The binder covered one face of a β-sheet, an exposed strand edge and a neighbouring helix on its target, a DUF3303 domain-containing protein from Alphaproteobacteria.

Target sequence: MRMMMRFSIPVERGNEAFEDGTLGQVIQTVITETKAEAAYFMLEGGERTGYIFFDLEDVALLPKWNEIMFAALDAAIDVVPALTFDDLKRGLSS

Starting binder, a 69-residue minibinder: SDVFAITVEAGGNDYKFILDRDDPEKVYVTVGDINKSTVRAIIEALGSLPDADENEDIRRLREMLEELL

Predicted starting complex, target first:
Amino acid sequence: MRMMMRFSIPVERGNEAFEDGTLGQVIQTVITETKAEAAYFMLEGGERTGYIFFDLEDVALLPKWNEIMFAALDAAIDVVPALTFDDLKRGLSS
Amino acid sequence: SDVFAITVEAGGNDYKFILDRDDPEKVYVTVGDINKSTVRAIIEALGSLPDADENEDIRRLREMLEELL
Repeated sequence: MRMMMRFSIPVERGNEAFEDGTLGQVIQTVITETKAEAAYFMLEGGERTGYIFFDLEDVALLPKWNEIMFAALDAAIDVVPALTFDDLKRGLSS
Repeated sequence: SDVFAITVEAGGNDYKFILDRDDPEKVYVTVGDINKSTVRAIIEALGSLPDADENEDIRRLREMLEELL
């Protein structure tokens, strides 16, 4: 099932993790393990924020990634189902 | 950078849109009560934003959503 993972990282922890290389390493690990189809990074509310789109094959992976991101980056994570534009076109076709 | 993100309120729900600026076919939206009525409401809300006609990302999103009607 296609999911959107949104994560946000507190400013101070994000700066520390950026300087020691942990930020890039942890984000790359999550992108690789999710087999992400797309990943986007930006600032939202002044915090480092990411959006990762992937196919969730096993719901048991959610607490794993939540723990990794929280433990390494103090990240707040939200994972919700997502649609593409093609999904909308197919769903609204009649 | 290479992405545009916007949250639009319609019908008591919030819809997050993620637009890839490098791939015009890559648009994502969070799951919600999406039907043609909510699509019309979202298009109207986007058009009411102060810079709607000047923002290429908002115009692109409005045009794509109009194709669903």

Binder strands 1 and 2 lay over target Y40, M42, Y51 and F53. Strand 3 paired with the target backbone at P81, L83 and F85, while helix 2 rested against the target's F85 to L92 stretch. All structures and effects on binding here were computed, not measured. Each step mutated the baseline, the best design up to that point.

## Step 1: Strands 2 and 3

With K16I+T30L, the binder may well bind the target far less avidly. On strand 2, K16 had formed a salt bridge with target E44 and a hydrogen bond to target Y51. Isoleucine could make neither and only grazed Y51. On strand 3, L30 kept target M4 and added V80. The lost polar contacts were the likelier cause, though neither mutation was tested alone.

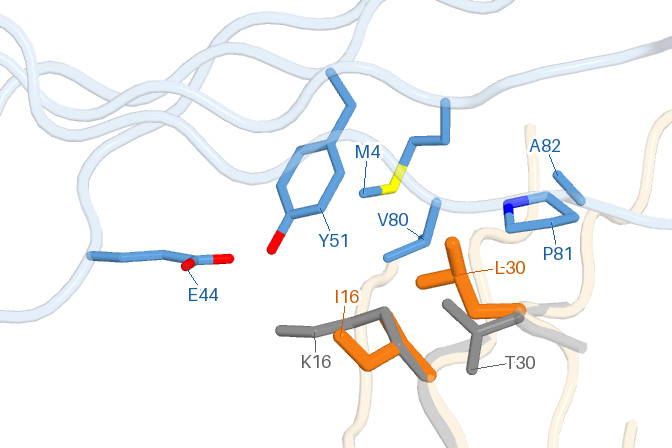
K16I+T30L near target M4, E44, Y51 and V80, with old side chains gray, new ones orange and target residues blue. These views use one predicted model apiece and draw its polar contacts as dashes; the description keeps to bonds found in a majority of the models.

## Step 2: Strand 2 and helix 2

Binding-wise, the I18F+M64V variant was predicted to be impaired. F18 kept isoleucine's contacts with target Y40, Y51 and F53 and added M4, while V64 still touched target F85. The ring may have crowded the sheet, or valine may have covered F85 less well. Both changes were discarded.

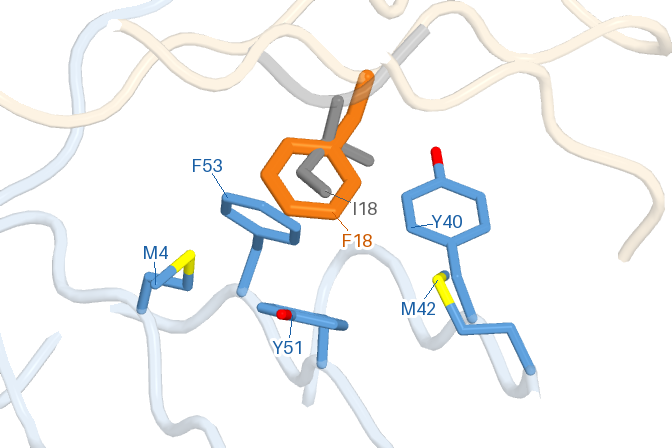
I18F among target M4, Y40, Y51 and F53.

## Step 3: Strand 1

In the model, the V3A variant engaged the target more strongly than the baseline did. Valine had packed against target Y40 and M42. Alanine kept only Y40, which binder S1 now also reached. The smaller side chain perhaps let the binder's N-terminus settle closer. V3A was carried forward.

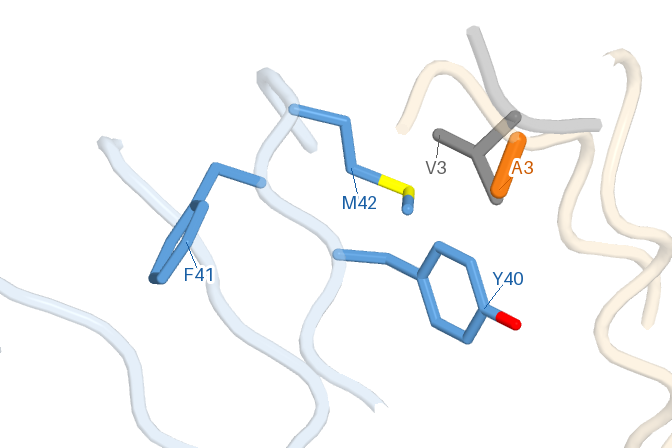
V3A beside target Y40, F41 and M42.

## Step 4: The N-terminal loop

With D2E, the binder is expected to bind the target about as before. Both acids merely brushed target Y40, so the extra methylene apparently had little to act on. The baseline kept D2.

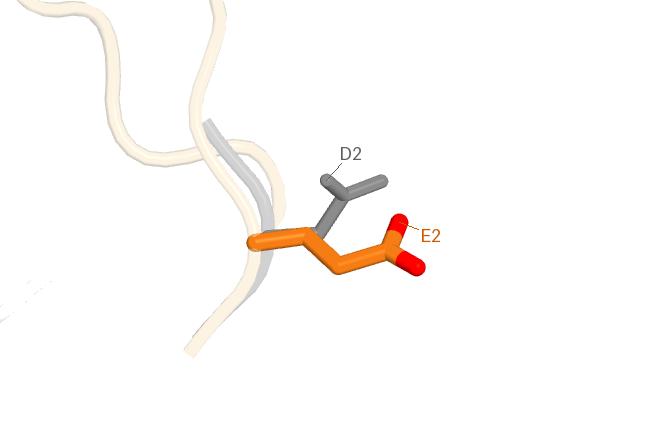
D2E, with no target residue near enough to be drawn.

## Step 5: The N-terminus, strand 2 and helix 1

Predicted binding of the D2N+K16R+I18V+S48A variant was improved. R16 preserved lysine's bonds to target E44 and Y51, still near the like charge of target R6, but left M4. The smaller V18 retained target Y40, Y51 and F53. N2 hardly met the target, and A48 in helix 1 had no lasting contact.

Elsewhere, binder S1 traded its packing on Y40 for a hydrogen bond to the target's F41 backbone, and binder A5 reached Y51. That suggested a snugger fit, though no single mutation could be credited. All four entered the baseline.

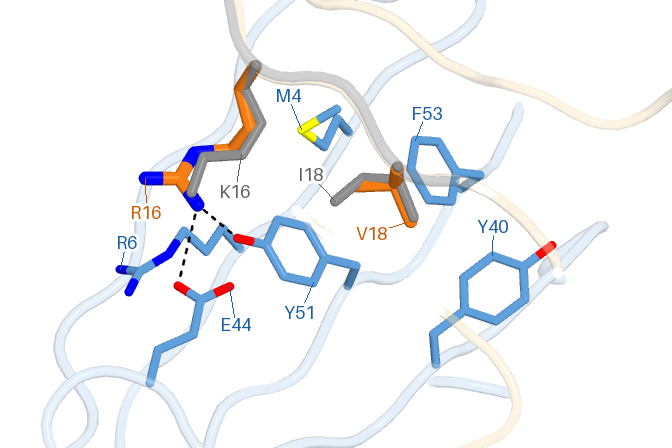
K16R+I18V facing target R6, Y40, E44, Y51 and F53.

## Step 6: Position 5

The A5V variant was computed to engage the target less strongly than the baseline did. This strand 1 residue packed against target M42 and Y51 either way, but binder R16 lost its salt bridge to target E44. The branched side chain probably took up room in a tight spot, and A5 stayed.

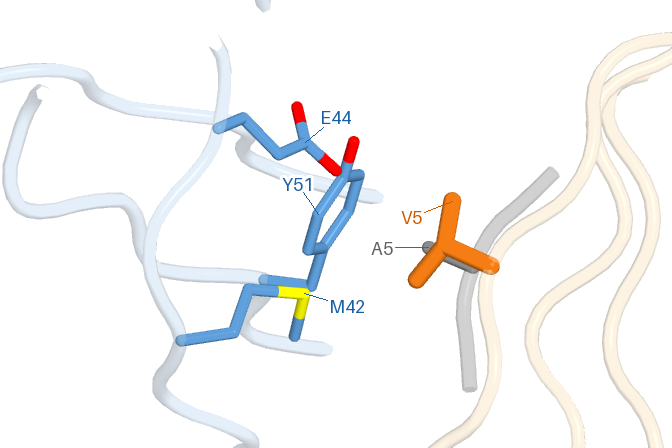
A5V next to target M42, E44 and Y51.

## Step 7: Four scattered positions

With S1T+A5N+V31I+M64L, the binder is predicted to bind far less avidly. T1 and L64 reproduced the old contacts, and N5 added hydrogen bonds to target E44 and Y51. In the loop after strand 3, I31 kept target P81 and L83 but lost A82, while binder Y28 came off target Y40. Extra bulk at 5 or 31 may have disturbed the fit, but the causes could not be separated. The set was dropped.

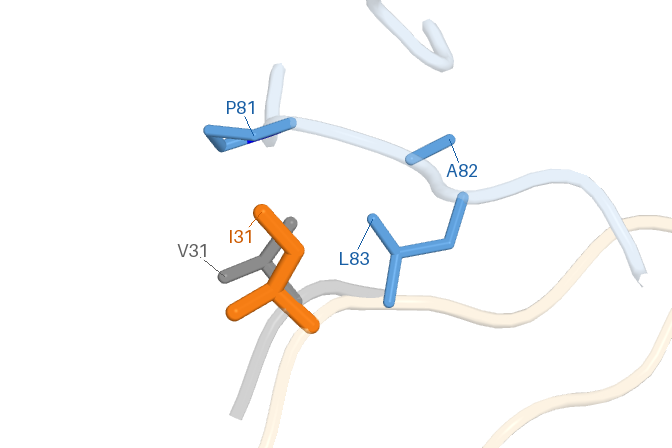
V31I alongside target P81, A82 and L83.

## Step 8: Position 20

For binding, the D20L variant was modelled as severely impaired. On strand 2, aspartate had both packed against target Y40 and hydrogen-bonded to it, whereas leucine could only pack. Binder V18 and Y28 also lost Y40, and Y28 lost target A38. The hydrogen bond therefore seemed to hold the tyrosine where its neighbours could use it. D20 remained.

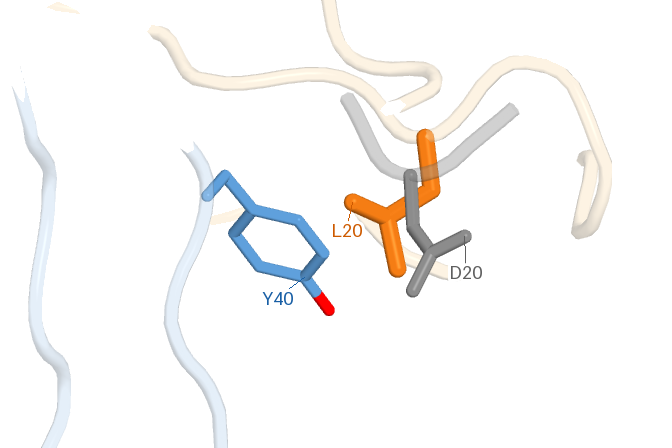
D20L against target Y40.

## Step 9: The start of strand 3

The V27S+Y28D variant engaged the target far less strongly than the baseline did, by prediction. S27 kept the backbone hydrogen bond to target F85. Y28 had spanned target R2, E37, A38, Y40, F53 and T84, hydrogen-bonding to E37, and aspartate retained only F53 and a new salt bridge to R2. One charge pair was probably a poor substitute for the broad ring. Neither mutation was kept.

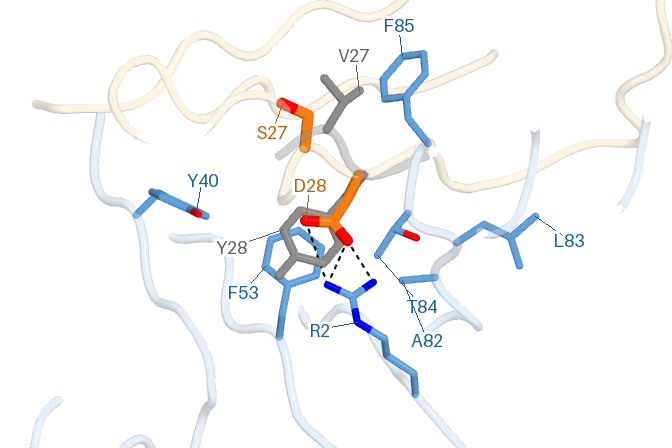
V27S+Y28D near target R2, Y40, F53, T84 and F85.

## Step 10: Either end of strand 3

With K26L+V31G, the binder may well bind the target more avidly. Position 26 stayed at the margin of the interface. Glycine gave up all of V31's steady contacts, including the backbone hydrogen bond to target P81, while binder T30 gained target A82 and binder R16 regained target M4.

The contacts did not readily explain the gain. A more flexible loop may have eased the strand into place, or removing lysine may have helped. Both mutations joined the baseline.

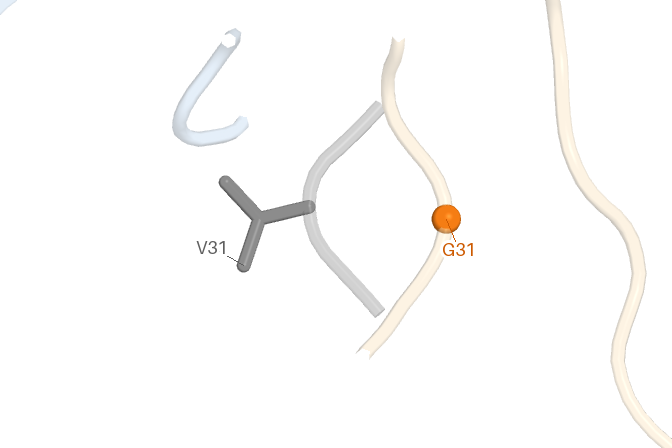
V31G, with the old binder laid onto the new pose and no target residue close enough to draw.

## Step 11: Position 64

Binding by the M64Y variant was predicted to be impaired. Both side chains packed from helix 2 against target F85, and tyrosine found no new partner. Flexible methionine may fit that ring better than rigid or branched alternatives, although the contacts did not show why. M64 was retained.

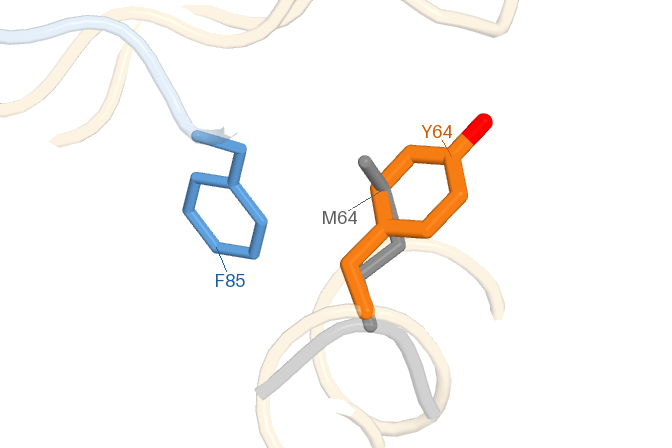
M64Y beside target F85.

## Step 12: The middle of strand 3

The Y28V+T30V variant was modelled to engage the target much less strongly than the baseline did. The tyrosine's whole network vanished, and position 30 exchanged target M4, V80 and A82 for L83. Backbone bonds to target F85 and L83 passed from binder V27 and V29 to L26 and V28. The strand had thus slipped by one residue, suggesting that the original side chains helped set its register. The baseline stood.

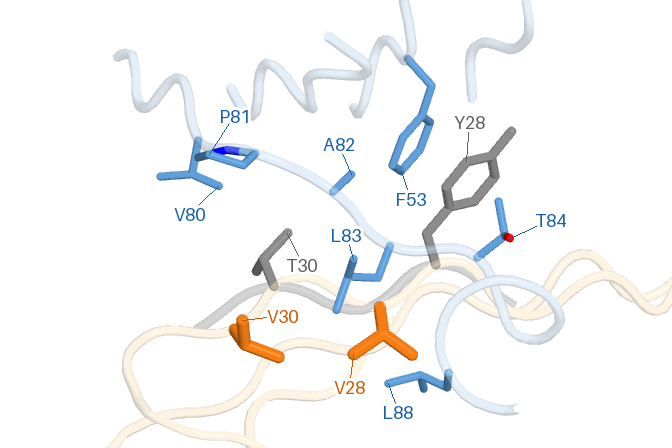
Y28V+T30V along target F53, V80, A82, L83 and L88.

## Step 13: The end of helix 2

With L68Y, the binder is expected to bind less avidly. Tyrosine kept leucine's contacts with target F85, L88, K89 and L92 and added a hydrogen bond to the F85 backbone. The contacts alone did not account for the decline, but this largely hydrophobic patch may favor a compact aliphatic group. L68 stayed.

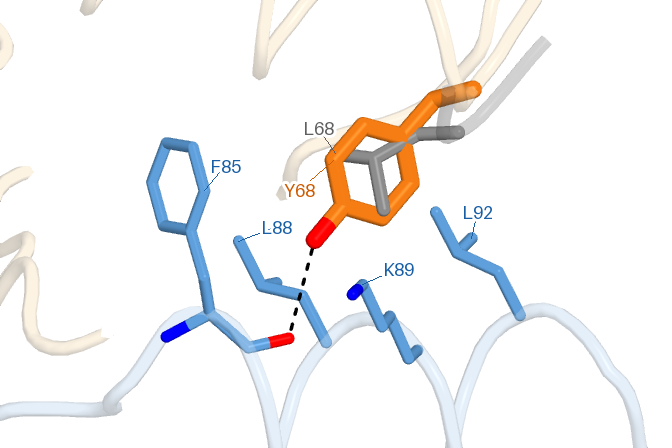
L68Y against target F85, L88, K89 and L92.

## Step 14: Strand 3 and the following loop

Binding-wise, the Y28R+I34V variant was predicted to be greatly impaired. R28 formed a salt bridge with target E37, hydrogen-bonded to Y40 and touched F53, but abandoned R2, A38 and T84. V34 still met target L88. As with aspartate, a salt bridge seemed unable to replace the ring's packing, though I34V may have contributed. Both were set aside.

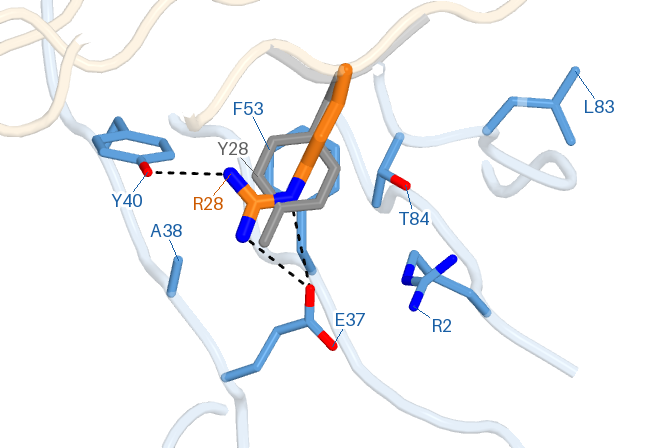
Y28R amid target R2, E37, A38, Y40 and F53.

## Step 15: All three strands and helix 2

In the calculation, the A5W+D20I+V27F+M64V variant engaged the target far less strongly than the baseline did. W5 gained a hydrogen bond to target E44 but left Y51. I20 lost the hydrogen bond to target Y40, and F27 traded its backbone bond to target F85 for packing on F85 and L88. V64 kept F85. Any of the four could have been costly, with D20I echoing D20L. None was adopted.

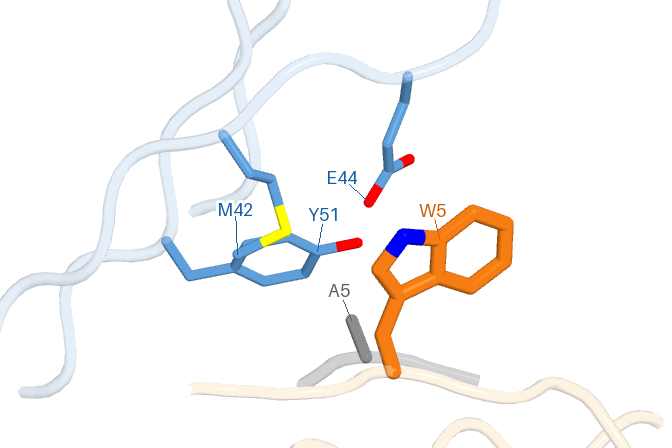
A5W near target M42, E44 and Y51.

## Step 16: Strand 1 and helix 2

With A5Y+M64F, the binder may well bind much less avidly. Y5 left target Y51, reached E44 and hydrogen-bonded to the L43 backbone, while binder R16 lost target M4. F64 simply packed against target F85. The result was consistent with limited room at 5 and a preference for methionine at 64, and the baseline held.

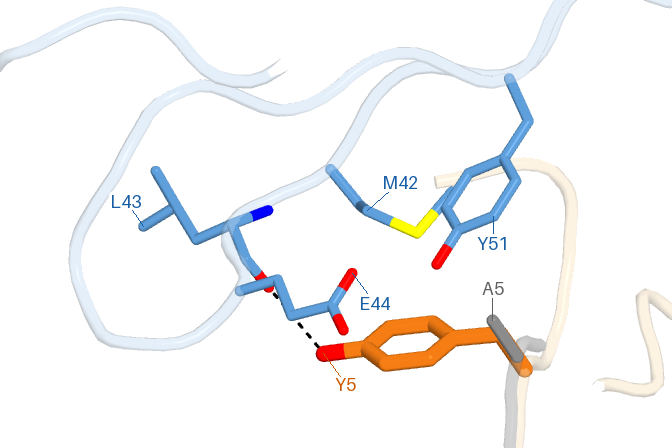
A5Y beside target M42, L43, E44 and Y51.

## Step 17: Strand 3 and helix 2

Predicted binding of the V27T+L65R variant was sharply impaired. T27 kept the backbone bond to target F85, R65 lost leucine's faint contact with that residue, and binder I34 came away from target L88. These modest changes did not explain so large a loss. Polar side chains may have unsettled the binder's hydrophobic packing near F85, so neither was kept.

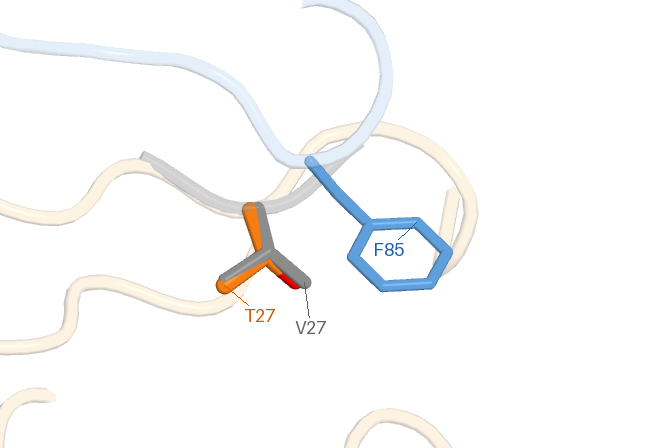
V27T next to target F85.

## What the target wants

The best design came from step 10 and carried D2N+V3A+K16R+I18V+K26L+V31G+S48A. It was predicted to bind far better than the start, with a confidently modelled interface.

Final sequence: SNAFAITVEAGGNDYRFVLDRDDPELVYVTGGDINKSTVRAIIEALGALPDADENEDIRRLREMLEELL

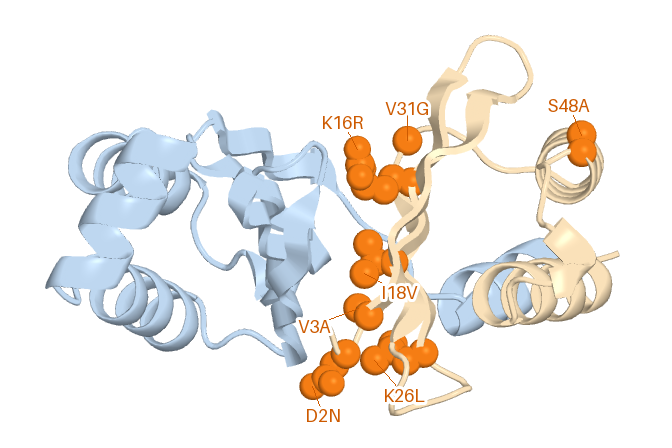
The final complex, with the target pale blue, the binder pale orange and side chains changed from the start as orange spheres.

On the target's sheet, the predictions favored tyrosine at binder 28 for its broad packing and aspartate at 20 to hydrogen-bond to target Y40. They also favored a long cation at 16 for target E44 and Y51, alanine at 3 and 5, and a modest aliphatic residue at 18.

Along the strand edge, they favored binder V27 and V29 paired with target F85 and L83, with T30 over target M4. Binder I34, M64 and L68 supplied nonaromatic, hydrophobic cover for the target helix.

They disfavored enlarging position 5, putting aromatics at 64 or 68, replacing the polar partners at 16 and 20 with hydrophobes, and trading Y28 for a charge, although several of these lessons rested on combined mutations. Extra hydrogen bonds and contacts did not reliably improve predicted binding.